# Replacements in a nanobody against an Alicyclobacillus thioredoxin family protein

A phenylalanine on a helix was the only aromatic residue at the site, surrounded by leucines, alanines and acidic side chains. It belonged to the target, a thioredoxin family protein from Alicyclobacillus. The binder was a 125-residue nanobody.

Target sequence: MFKEISDTEVLEVAAQEKNVIVFFYTPLCGTCKLARRMLEIVAATLPGLVIYTCDANFARPLLEAFEVQSVPALAYLRDGELTSLQFAFHGVDDLYARIKQFFSASERAE

Starting nanobody: EVQLVESGGRLVRTGGSLRLSCAASGYTRNLLGVGWFRQAPGKEREVVAAINLRSGRTWYADSVKGRFTISRDNAKNTVYLQMNSLKPEDTAVYYCARFYVWTRGVPRADQYHYWGQGTQVTVSS

Predicted structure:
Amino acid sequence: MFKEISDTEVLEVAAQEKNVIVFFYTPLCGTCKLARRMLEIVAATLPGLVIYTCDANFARPLLEAFEVQSVPALAYLRDGELTSLQFAFHGVDDLYARIKQFFSASERAE
Amino acid sequence: EVQLVESGGRLVRTGGSLRLSCAASGYTRNLLGVGWFRQAPGKEREVVAAINLRSGRTWYADSVKGRFTISRDNAKNTVYLQMNSLKPEDTAVYYCARFYVWTRGVPRADQYHYWGQGTQVTVSS
């Protein structure tokens, strides 16, 4: 499931939800469209997965704070903390494995 | 209208101990990153310690590691800095600060949105 949110909403969901994935994009970015299609396939195989989407054109202060230097980008957040950034979208299998590992790491602890 | 108020700064002797408090009011539930910073005369503000209020994860500058401890009381919306084995080089104005999202790496002052007005700590020989 994909949920478009504003940059201020990114801050709110990151503070309220334990695990958050944000996809940063711009509407006229061809590589962003390809990355989105890969993420749609991953989301179809992981029912209950929520990927937040945020238009980078309206998120410059947030992109600066996260050090997001290009789009497409995935930001992985846990407990209000940016744990990693991903700029490489090598394929559906790689993306699926990395997203699964992100949620699995959360389950081991806490 | 987030407000942060530091307290507890005073004059202490070398080797002494001091506890600083930072009480927060207003809407702070999404401000999970809290840091203590200090600024000595003629120097840039530097991070001393930080804590994630949700996870409890902490970070310390090398210059204070083992001597300073950051802690929290979430019920009082207050963060503390316990400072032991104080040295004259610890003399500074100490500030607490809050940030929405904690980035990876060393906490930096330019990442924090809300700041207190500071409390003076002076360590005499």
């Amino acid at each position: 499931m994909f949920k478009e949110i504003s940059d201020t909403e990114v801050l709110e969901v990151a503070a309220q939800e334990k695990n958050v994935i944000v996809f940063f994009y711009t509407p006229l970015c061809g590589t962003c469209k390809l990355a989105r299609r890969m993420l749609e396939i991953v989301a179809a195989t992981l029912p209950g997965l929520v990927i937040y989407t945020c238009d980078a054109n309206f998120a410059r202060p947030l992109l600066e704070a996260f050090e997001v230097q290009s789009v497409p980008a995935l930001a992985y957040l846990r407990d209000g903390e940016l744990t990693s950034l991903q700029f490489a979208f090598h394929g559906v299998d790689d993306l699926y494995a990395r997203i699964k590992q992100f949620f699995s790491a959360s389950e081991r602890a806490e | 209208e987030v407000q942060l108020v530091e307290s507890g700064g005073r004059l202490v002797r070398t080797g002494g101990s001091l506890r600083l408090s930072c009480a927060a009011s207003g809407y702070t539930r999404n401000l999970l990153g809290v840091g203590w910073f200090r600024q000595a005369p003629g120097k840039e503000r530097e991070v001393v310690a930080a804590i994630n209020l949700r996870s409890g994860r902490t970070w310390y500058a090398d210059s204070v590691k083992g001597r300073f401890t950051i802690s929290r009381d979430n019920a009082k919306n207050t963060v503390y800095l316990q400072m032991n084995s104080l040295k004259p080089e610890d003399t500074a104005v100490y500030y607490c600060a809050r940030f929405y999202v904690w980035t990876r790496g060393v906490p930096r002052a330019d990442q924090y949105h809300y700041w207190g007005q500071g409390t003076q700590v002076t360590v005499s020989s």

Every structure and outcome here was a computed prediction, not a laboratory measurement. Numbering ran sequentially along each chain, with no antibody scheme. Each variant was made by replacing binder residues in the incumbent, the best design so far.

In the starting model, W102 of the binder's CDR3 formed backbone-to-backbone hydrogen bonds with target G80 and L82. Binder Y100 and V101 rested on target L11, with V101 also reaching target F66. Binder R57 and R108 made salt bridges to target E81 and E67, respectively.

## W102->F + Q111->K

In terms of predicted binding, W102->F + Q111->K was neither a gain nor a loss, and the starting design remained the incumbent. In CDR3, F102 only grazed target G80, E81 and L82, without the tryptophan's backbone hydrogen bonds. Position 111 traded a faint contact with target A65 for one with P61. The contacts did not explain why losing those bonds cost so little.

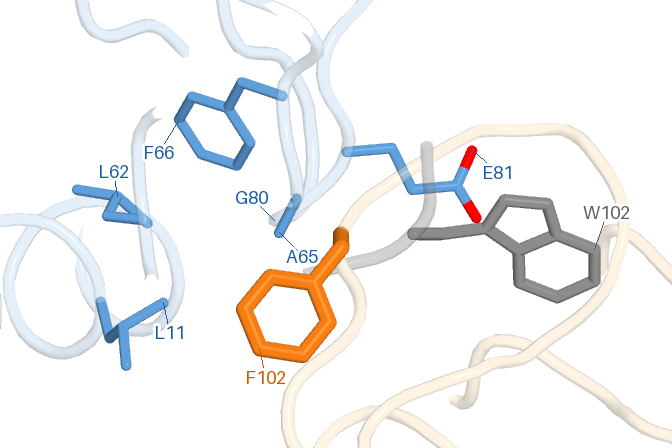
W102->F near target F66, G80 and E81, with the old side chain gray, the new one orange and target residues blue. Only one of the repeated predictions is pictured each time, with dashes for its possible hydrogen bonds; some don't hold up in repeat predictions, and the text doesn't count them.

## R54->K + R57->S

Following R54->K + R57->S, the complex showed impaired binding in the prediction, and the incumbent stayed. In CDR2, R54 had hydrogen-bonded to the backbone of target A15 and E17, while R57 had paired with target E81. The variant could not be placed reliably. Serine cannot form a salt bridge, which offered one plausible cause, but neither replacement was tested alone.

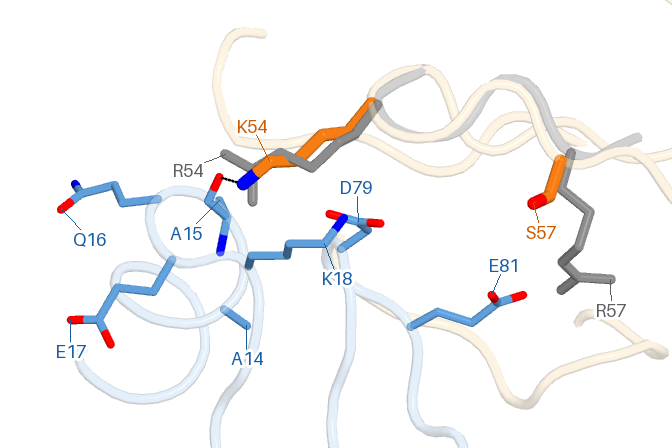
R54->K + R57->S beside target A15, E17, D79 and E81.

## N30->Y + W102->H

Given N30->Y + W102->H, the binder was expected to bind the target worse, and both were dropped. N30 in CDR1 had only brushed target L11, E12 and A15, whereas W102 had lain along target G80 to L82. No dependable structure emerged. Tyrosine may have crowded the helix, or the smaller, more polar histidine may have supported CDR3 poorly.

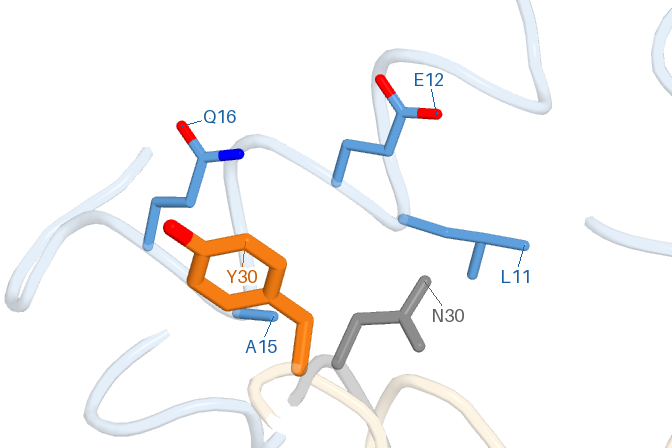
N30->Y beside target L11, E12, A15 and Q16.

## R54->S + R57->Q + W102->L

The R54->S + R57->Q + W102->L variant was predicted to bind far worse and was discarded. It removed two positive charges near target D79 and E81, along with the aromatic ring that had rested on E81. Its position on the target was uncertain, so a combined weakening of the CDR2 and CDR3 contacts was only an inference.

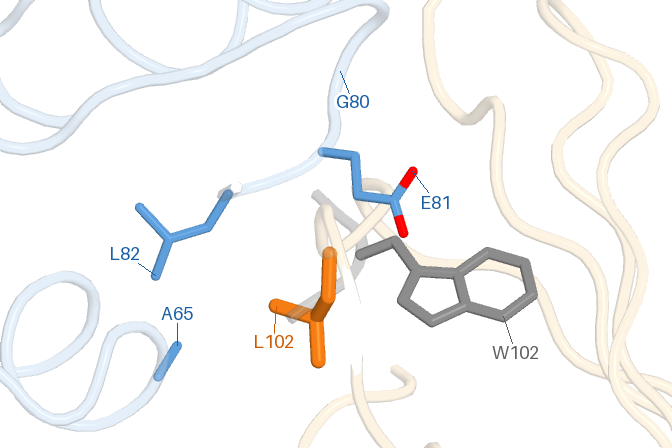
W102->L, laid onto the earlier design's pose, with target A65, G80, E81 and L82.

## L32->N + R54->F + R104->A

L32->N + R54->F + R104->A was worth a look, because it impaired predicted binding, leaving the incumbent in place. Binder L32 had leaned on target A15, and binder R104 on target L82. The variant had no trustworthy pose. A polar asparagine and a short alanine probably gave up that packing, and a phenylalanine side chain could not donate hydrogen bonds as arginine could.

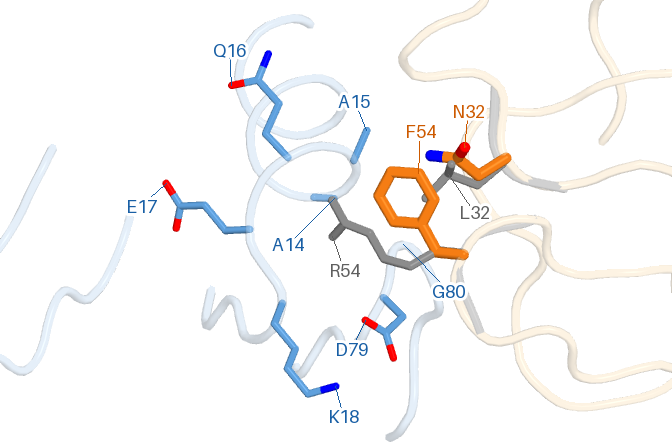
R54->F + L32->N, laid onto the earlier design's pose, with target A15, E17 and D79.

## N30->T + R104->F

For modelled binding, N30->T + R104->F was an improvement, and this variant became the incumbent. T30 settled against target L11 and E12, which asparagine had merely skimmed. F104 kept the arginine's contact with target L82 and extended along the strand to S84 and L85. Binder V101 also gained contact with target E81. Threonine's methyl group and phenylalanine's flat ring both seemed suited to these leucine-bearing surfaces.

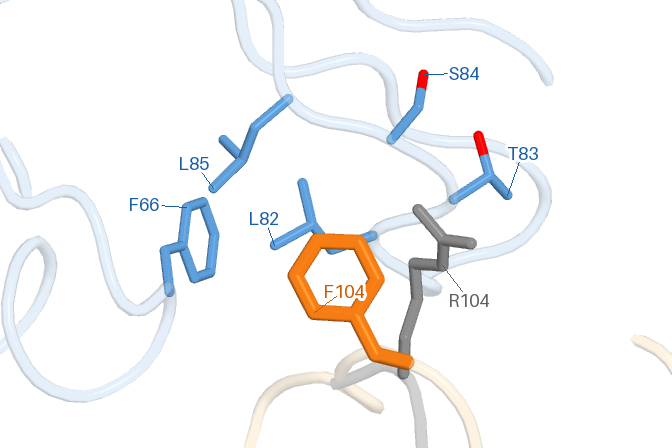
R104->F with target F66, L82, S84 and L85.

## T30->N + F99->I + F104->R

After T30->N + F99->I + F104->R, the complex showed weaker computed binding, and the incumbent held. The two reversions left only glancing contacts, at target E12 and A15 for N30 and at target L82 for R104. Binder Y27 lost a hydrogen bond to target E12, although binder R54 gained one to the backbone of target E17. Position 99 in CDR3 made no lasting contact either way, so lost packing seemed the likelier cause.

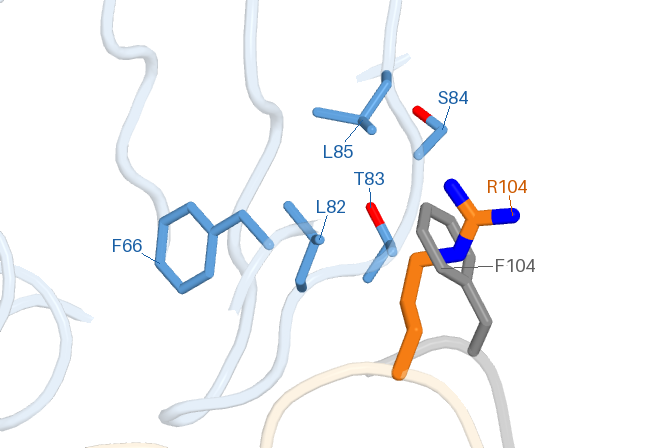
F104->R with target L82, T83, S84 and L85.

## Y27->N + R54->K

With Y27->N + R54->K, the binder was expected to bind no differently, and neither was kept. N27 in CDR1 gave up the hydrogen bond to target E12. K54 lacked the salt bridge to target D79 that arginine made in the incumbent, but still lay against D79 and bonded to the backbone of target A15. This tolerance of lysine suggested that R57->S had been the costlier half of the earlier pair, though the background differed.

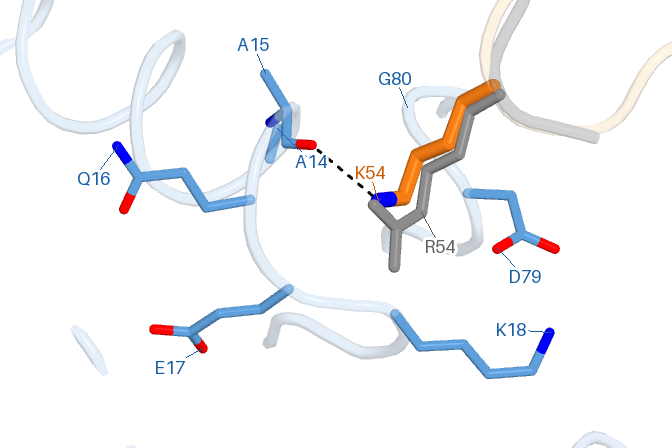
R54->K among target A15, E17 and D79.

## Y27->F + R57->N + T103->I

The Y27->F + R57->N + T103->I variant bound far worse in the prediction and was set aside. It removed the hydroxyl available to target E12 and the charge paired with target E81, and enlarged a CDR3 residue that had touched target F66. No reliable arrangement was found. Since the bond from position 27 had just appeared dispensable, suspicion fell on the lost salt bridge or on crowding at 103.

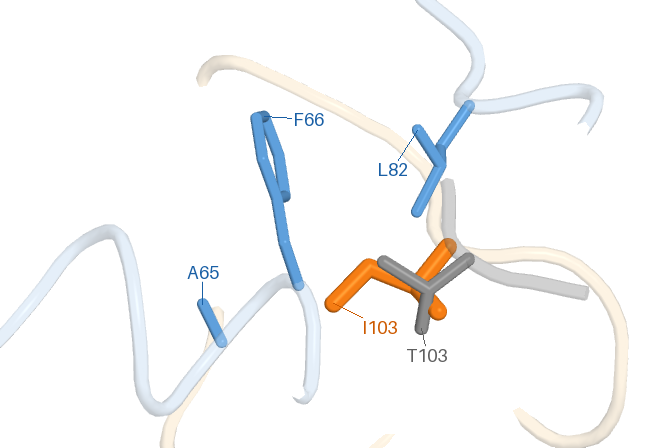
T103->I near target A65, F66 and L82.

## R54->L + V101->L + R108->I

R54->L + V101->L + R108->I merited a note, because it severely impaired predicted binding, and the incumbent stood. The arginines had formed salt bridges with target D79 and E67, and V101 had sat against target F66 and E81. The new contacts could not be read with confidence. Hydrocarbon side chains facing two acids were a plausible liability, while the effect of L101 remained unknown.

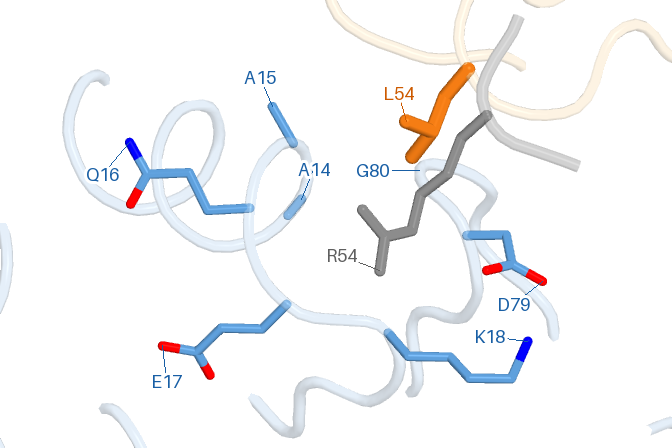
R54->L near target A15, E17 and D79.

## T30->G + F104->R

In predicted binding, T30->G + F104->R was a step backward and was not carried on. T30 had covered target L11 and E12, and F104 had covered target L82, S84 and L85. The variant found no convincing placement. Glycine offered no side chain to pack, and arginine had covered less of the strand before, so both patches probably suffered.

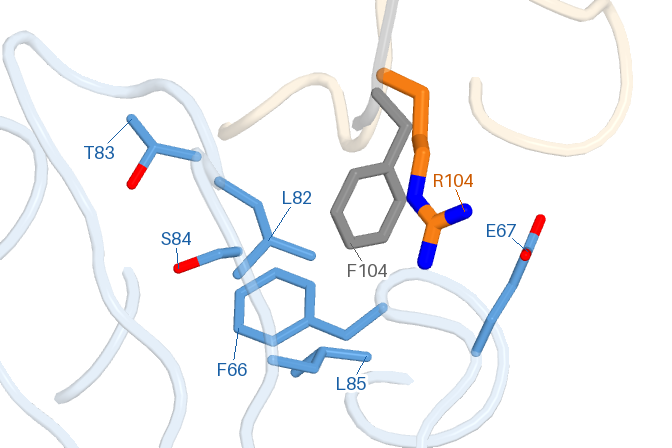
F104->R beside target F66, E67, L82 and L85.

## G33->I + S55->T + V101->F

Following G33->I + S55->T + V101->F, the complex showed improved binding in the model, giving a new incumbent. Where valine had met target F66 and E81, F101 reached target L11, L62, A65, F66 and G80. I33 in CDR1 grazed target G80, and T55 in CDR2 kept serine's contact with target D79. Binder T30 added packing on target A15, and binder R54 a hydrogen bond to the backbone of target E17. An aromatic ring filling a hydrophobic hollow was the most persuasive explanation, although no variant isolated it.

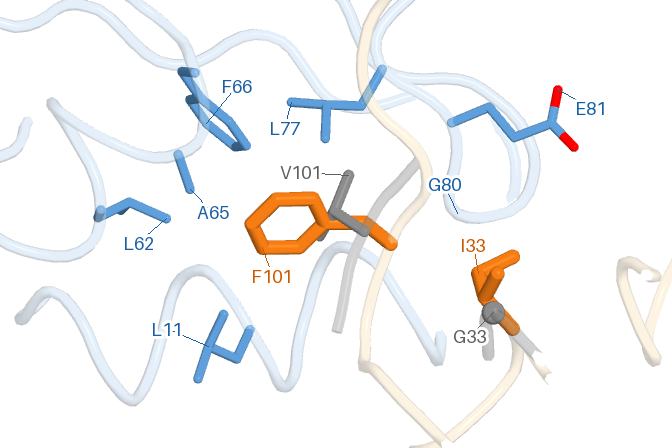
V101->F + G33->I with target L11, L62, F66 and G80.

## T103->V + Y112->F

Given T103->V + Y112->F, the binder was predicted to bind much as before, and the incumbent was retained. Threonine had rested on target L82, while the similarly shaped valine lightly touched target A65 and L82. Position 112 in CDR3 had no stable target contact with either ring. Neither hydroxyl appeared important in this setting.

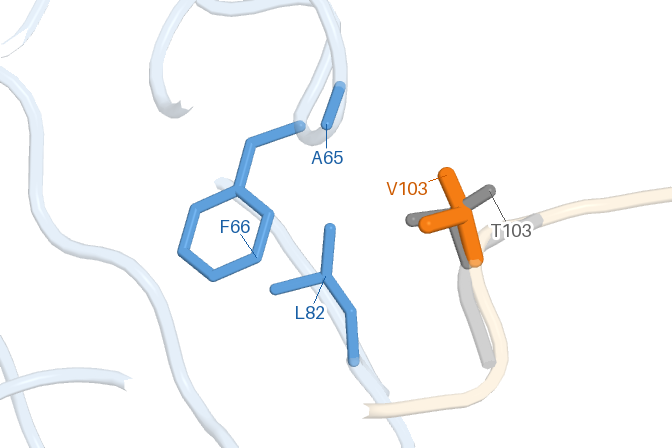
T103->V beside target A65, F66 and L82.

## T103->Q + F104->W + R108->I

The T103->Q + F104->W + R108->I variant was computed to bind far worse and was rejected. Q103 scarcely reached target L82, and W104 lost all of phenylalanine's packing along target L82 to L85. I108 exchanged the salt bridge with target E67 for contact with A65. Binder W102 also lost its backbone bond to target L82, suggesting that bulkier neighbours had lifted CDR3 from the strand.

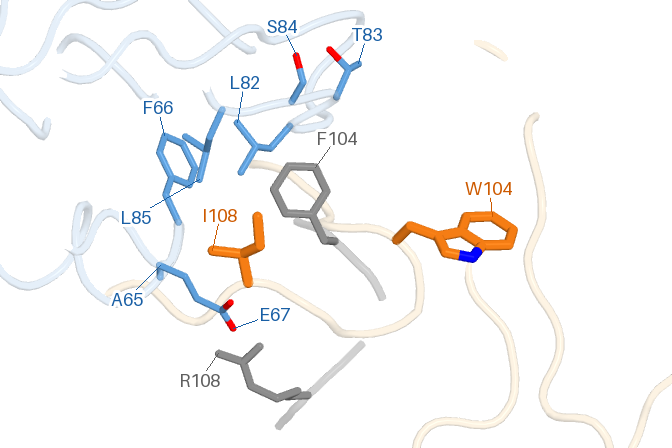
F104->W + R108->I with target A65, E67, L82 and L85.

## V34->S + F99->A + T103->V

V34->S + F99->A + T103->V deserved attention, because it greatly improved predicted binding, and it became the incumbent. V103 lay against target F66 as well as L82. Binder F101 gained target A14 and L77, and binder R54 packed against target A15. Positions 34 in CDR1 and 99 in CDR3 had no persistent target contact before or after. Since T103->V had brought no gain alongside Y112->F, the smaller residues at 34 and 99 may have let the loops seat more closely.

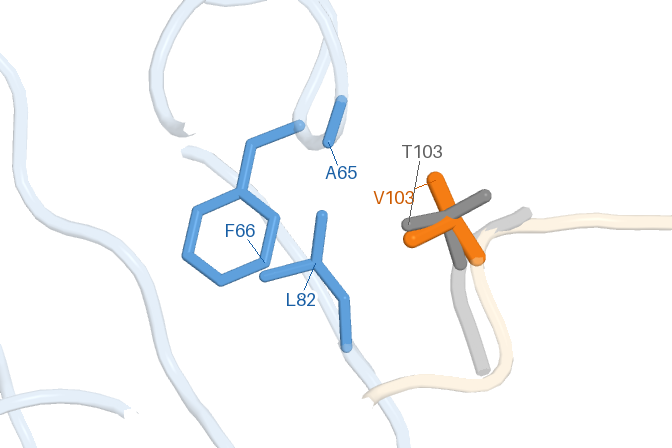
T103->V with target A65, F66 and L82.

## A109->P + H113->N

In terms of expected binding, A109->P + H113->N was an improvement over the incumbent and replaced it. Neither CDR3 position held a steady target contact, before or after. Binder Y27 gained packing on target E12, while binder R54 lost its packing on target A15. Proline may have stiffened the loop, but the contacts did not account for the gain.

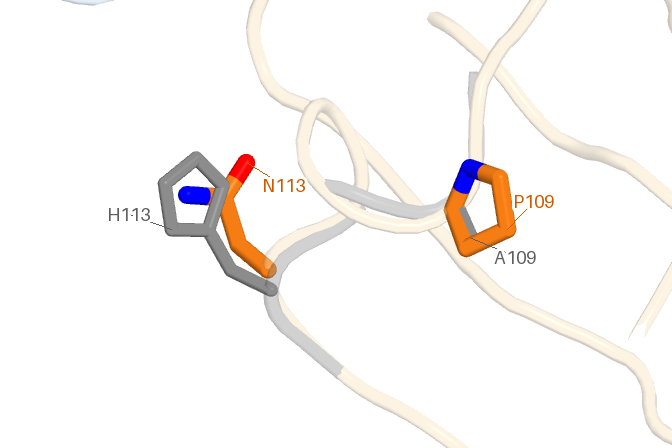
A109->P + H113->N, with no target residue close enough to be drawn.

## The resulting design

The last incumbent was the best overall, with a confidently modelled interface and far better predicted binding than the start. It carried N30->T + G33->I + V34->S + S55->T + F99->A + V101->F + T103->V + R104->F + A109->P + H113->N.

Final sequence: EVQLVESGGRLVRTGGSLRLSCAASGYTRTLLISGWFRQAPGKEREVVAAINLRTGRTWYADSVKGRFTISRDNAKNTVYLQMNSLKPEDTAVYYCARAYFWVFGVPRPDQYNYWGQGTQVTVSS

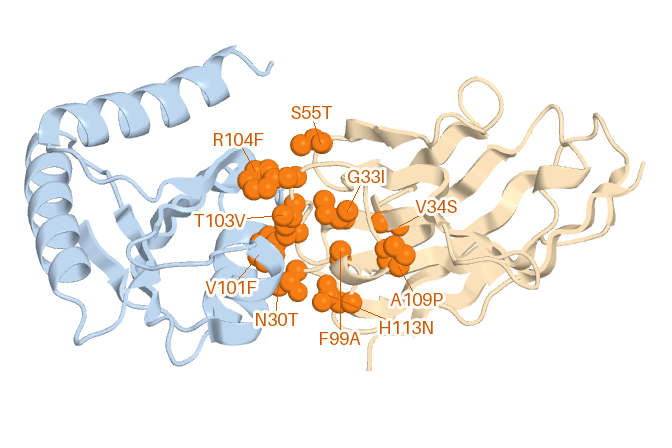
The whole final complex, with the target pale blue, the binder pale orange and side chains that differ from the start as orange spheres.

## What the target wanted from a binder

The predictions favored a hydrophobic CDR3 centre. Binder F101 occupied the hollow lined by target L11, A14, L62, F66 and L77, while binder W102 paired its backbone with target G80 and L82. A compact valine or threonine suited binder position 103, and phenylalanine at 104 covered the target strand. Binder T30, L32 and Y100 added packing along the helix bearing target L11 and A15.

Around that centre, the predictions favored positive charge: binder R57 opposite target E81, R108 opposite target E67, and arginine or lysine at 54 near target D79. Small residues at binder positions 34 and 99, and P109 with N113, accompanied gains that were probably indirect.

The choices to avoid, all inferred from combined replacements, were uncharged residues at binder positions 54, 57 and 108, histidine or leucine at 102, larger side chains at 103, and arginine, alanine or tryptophan at 104.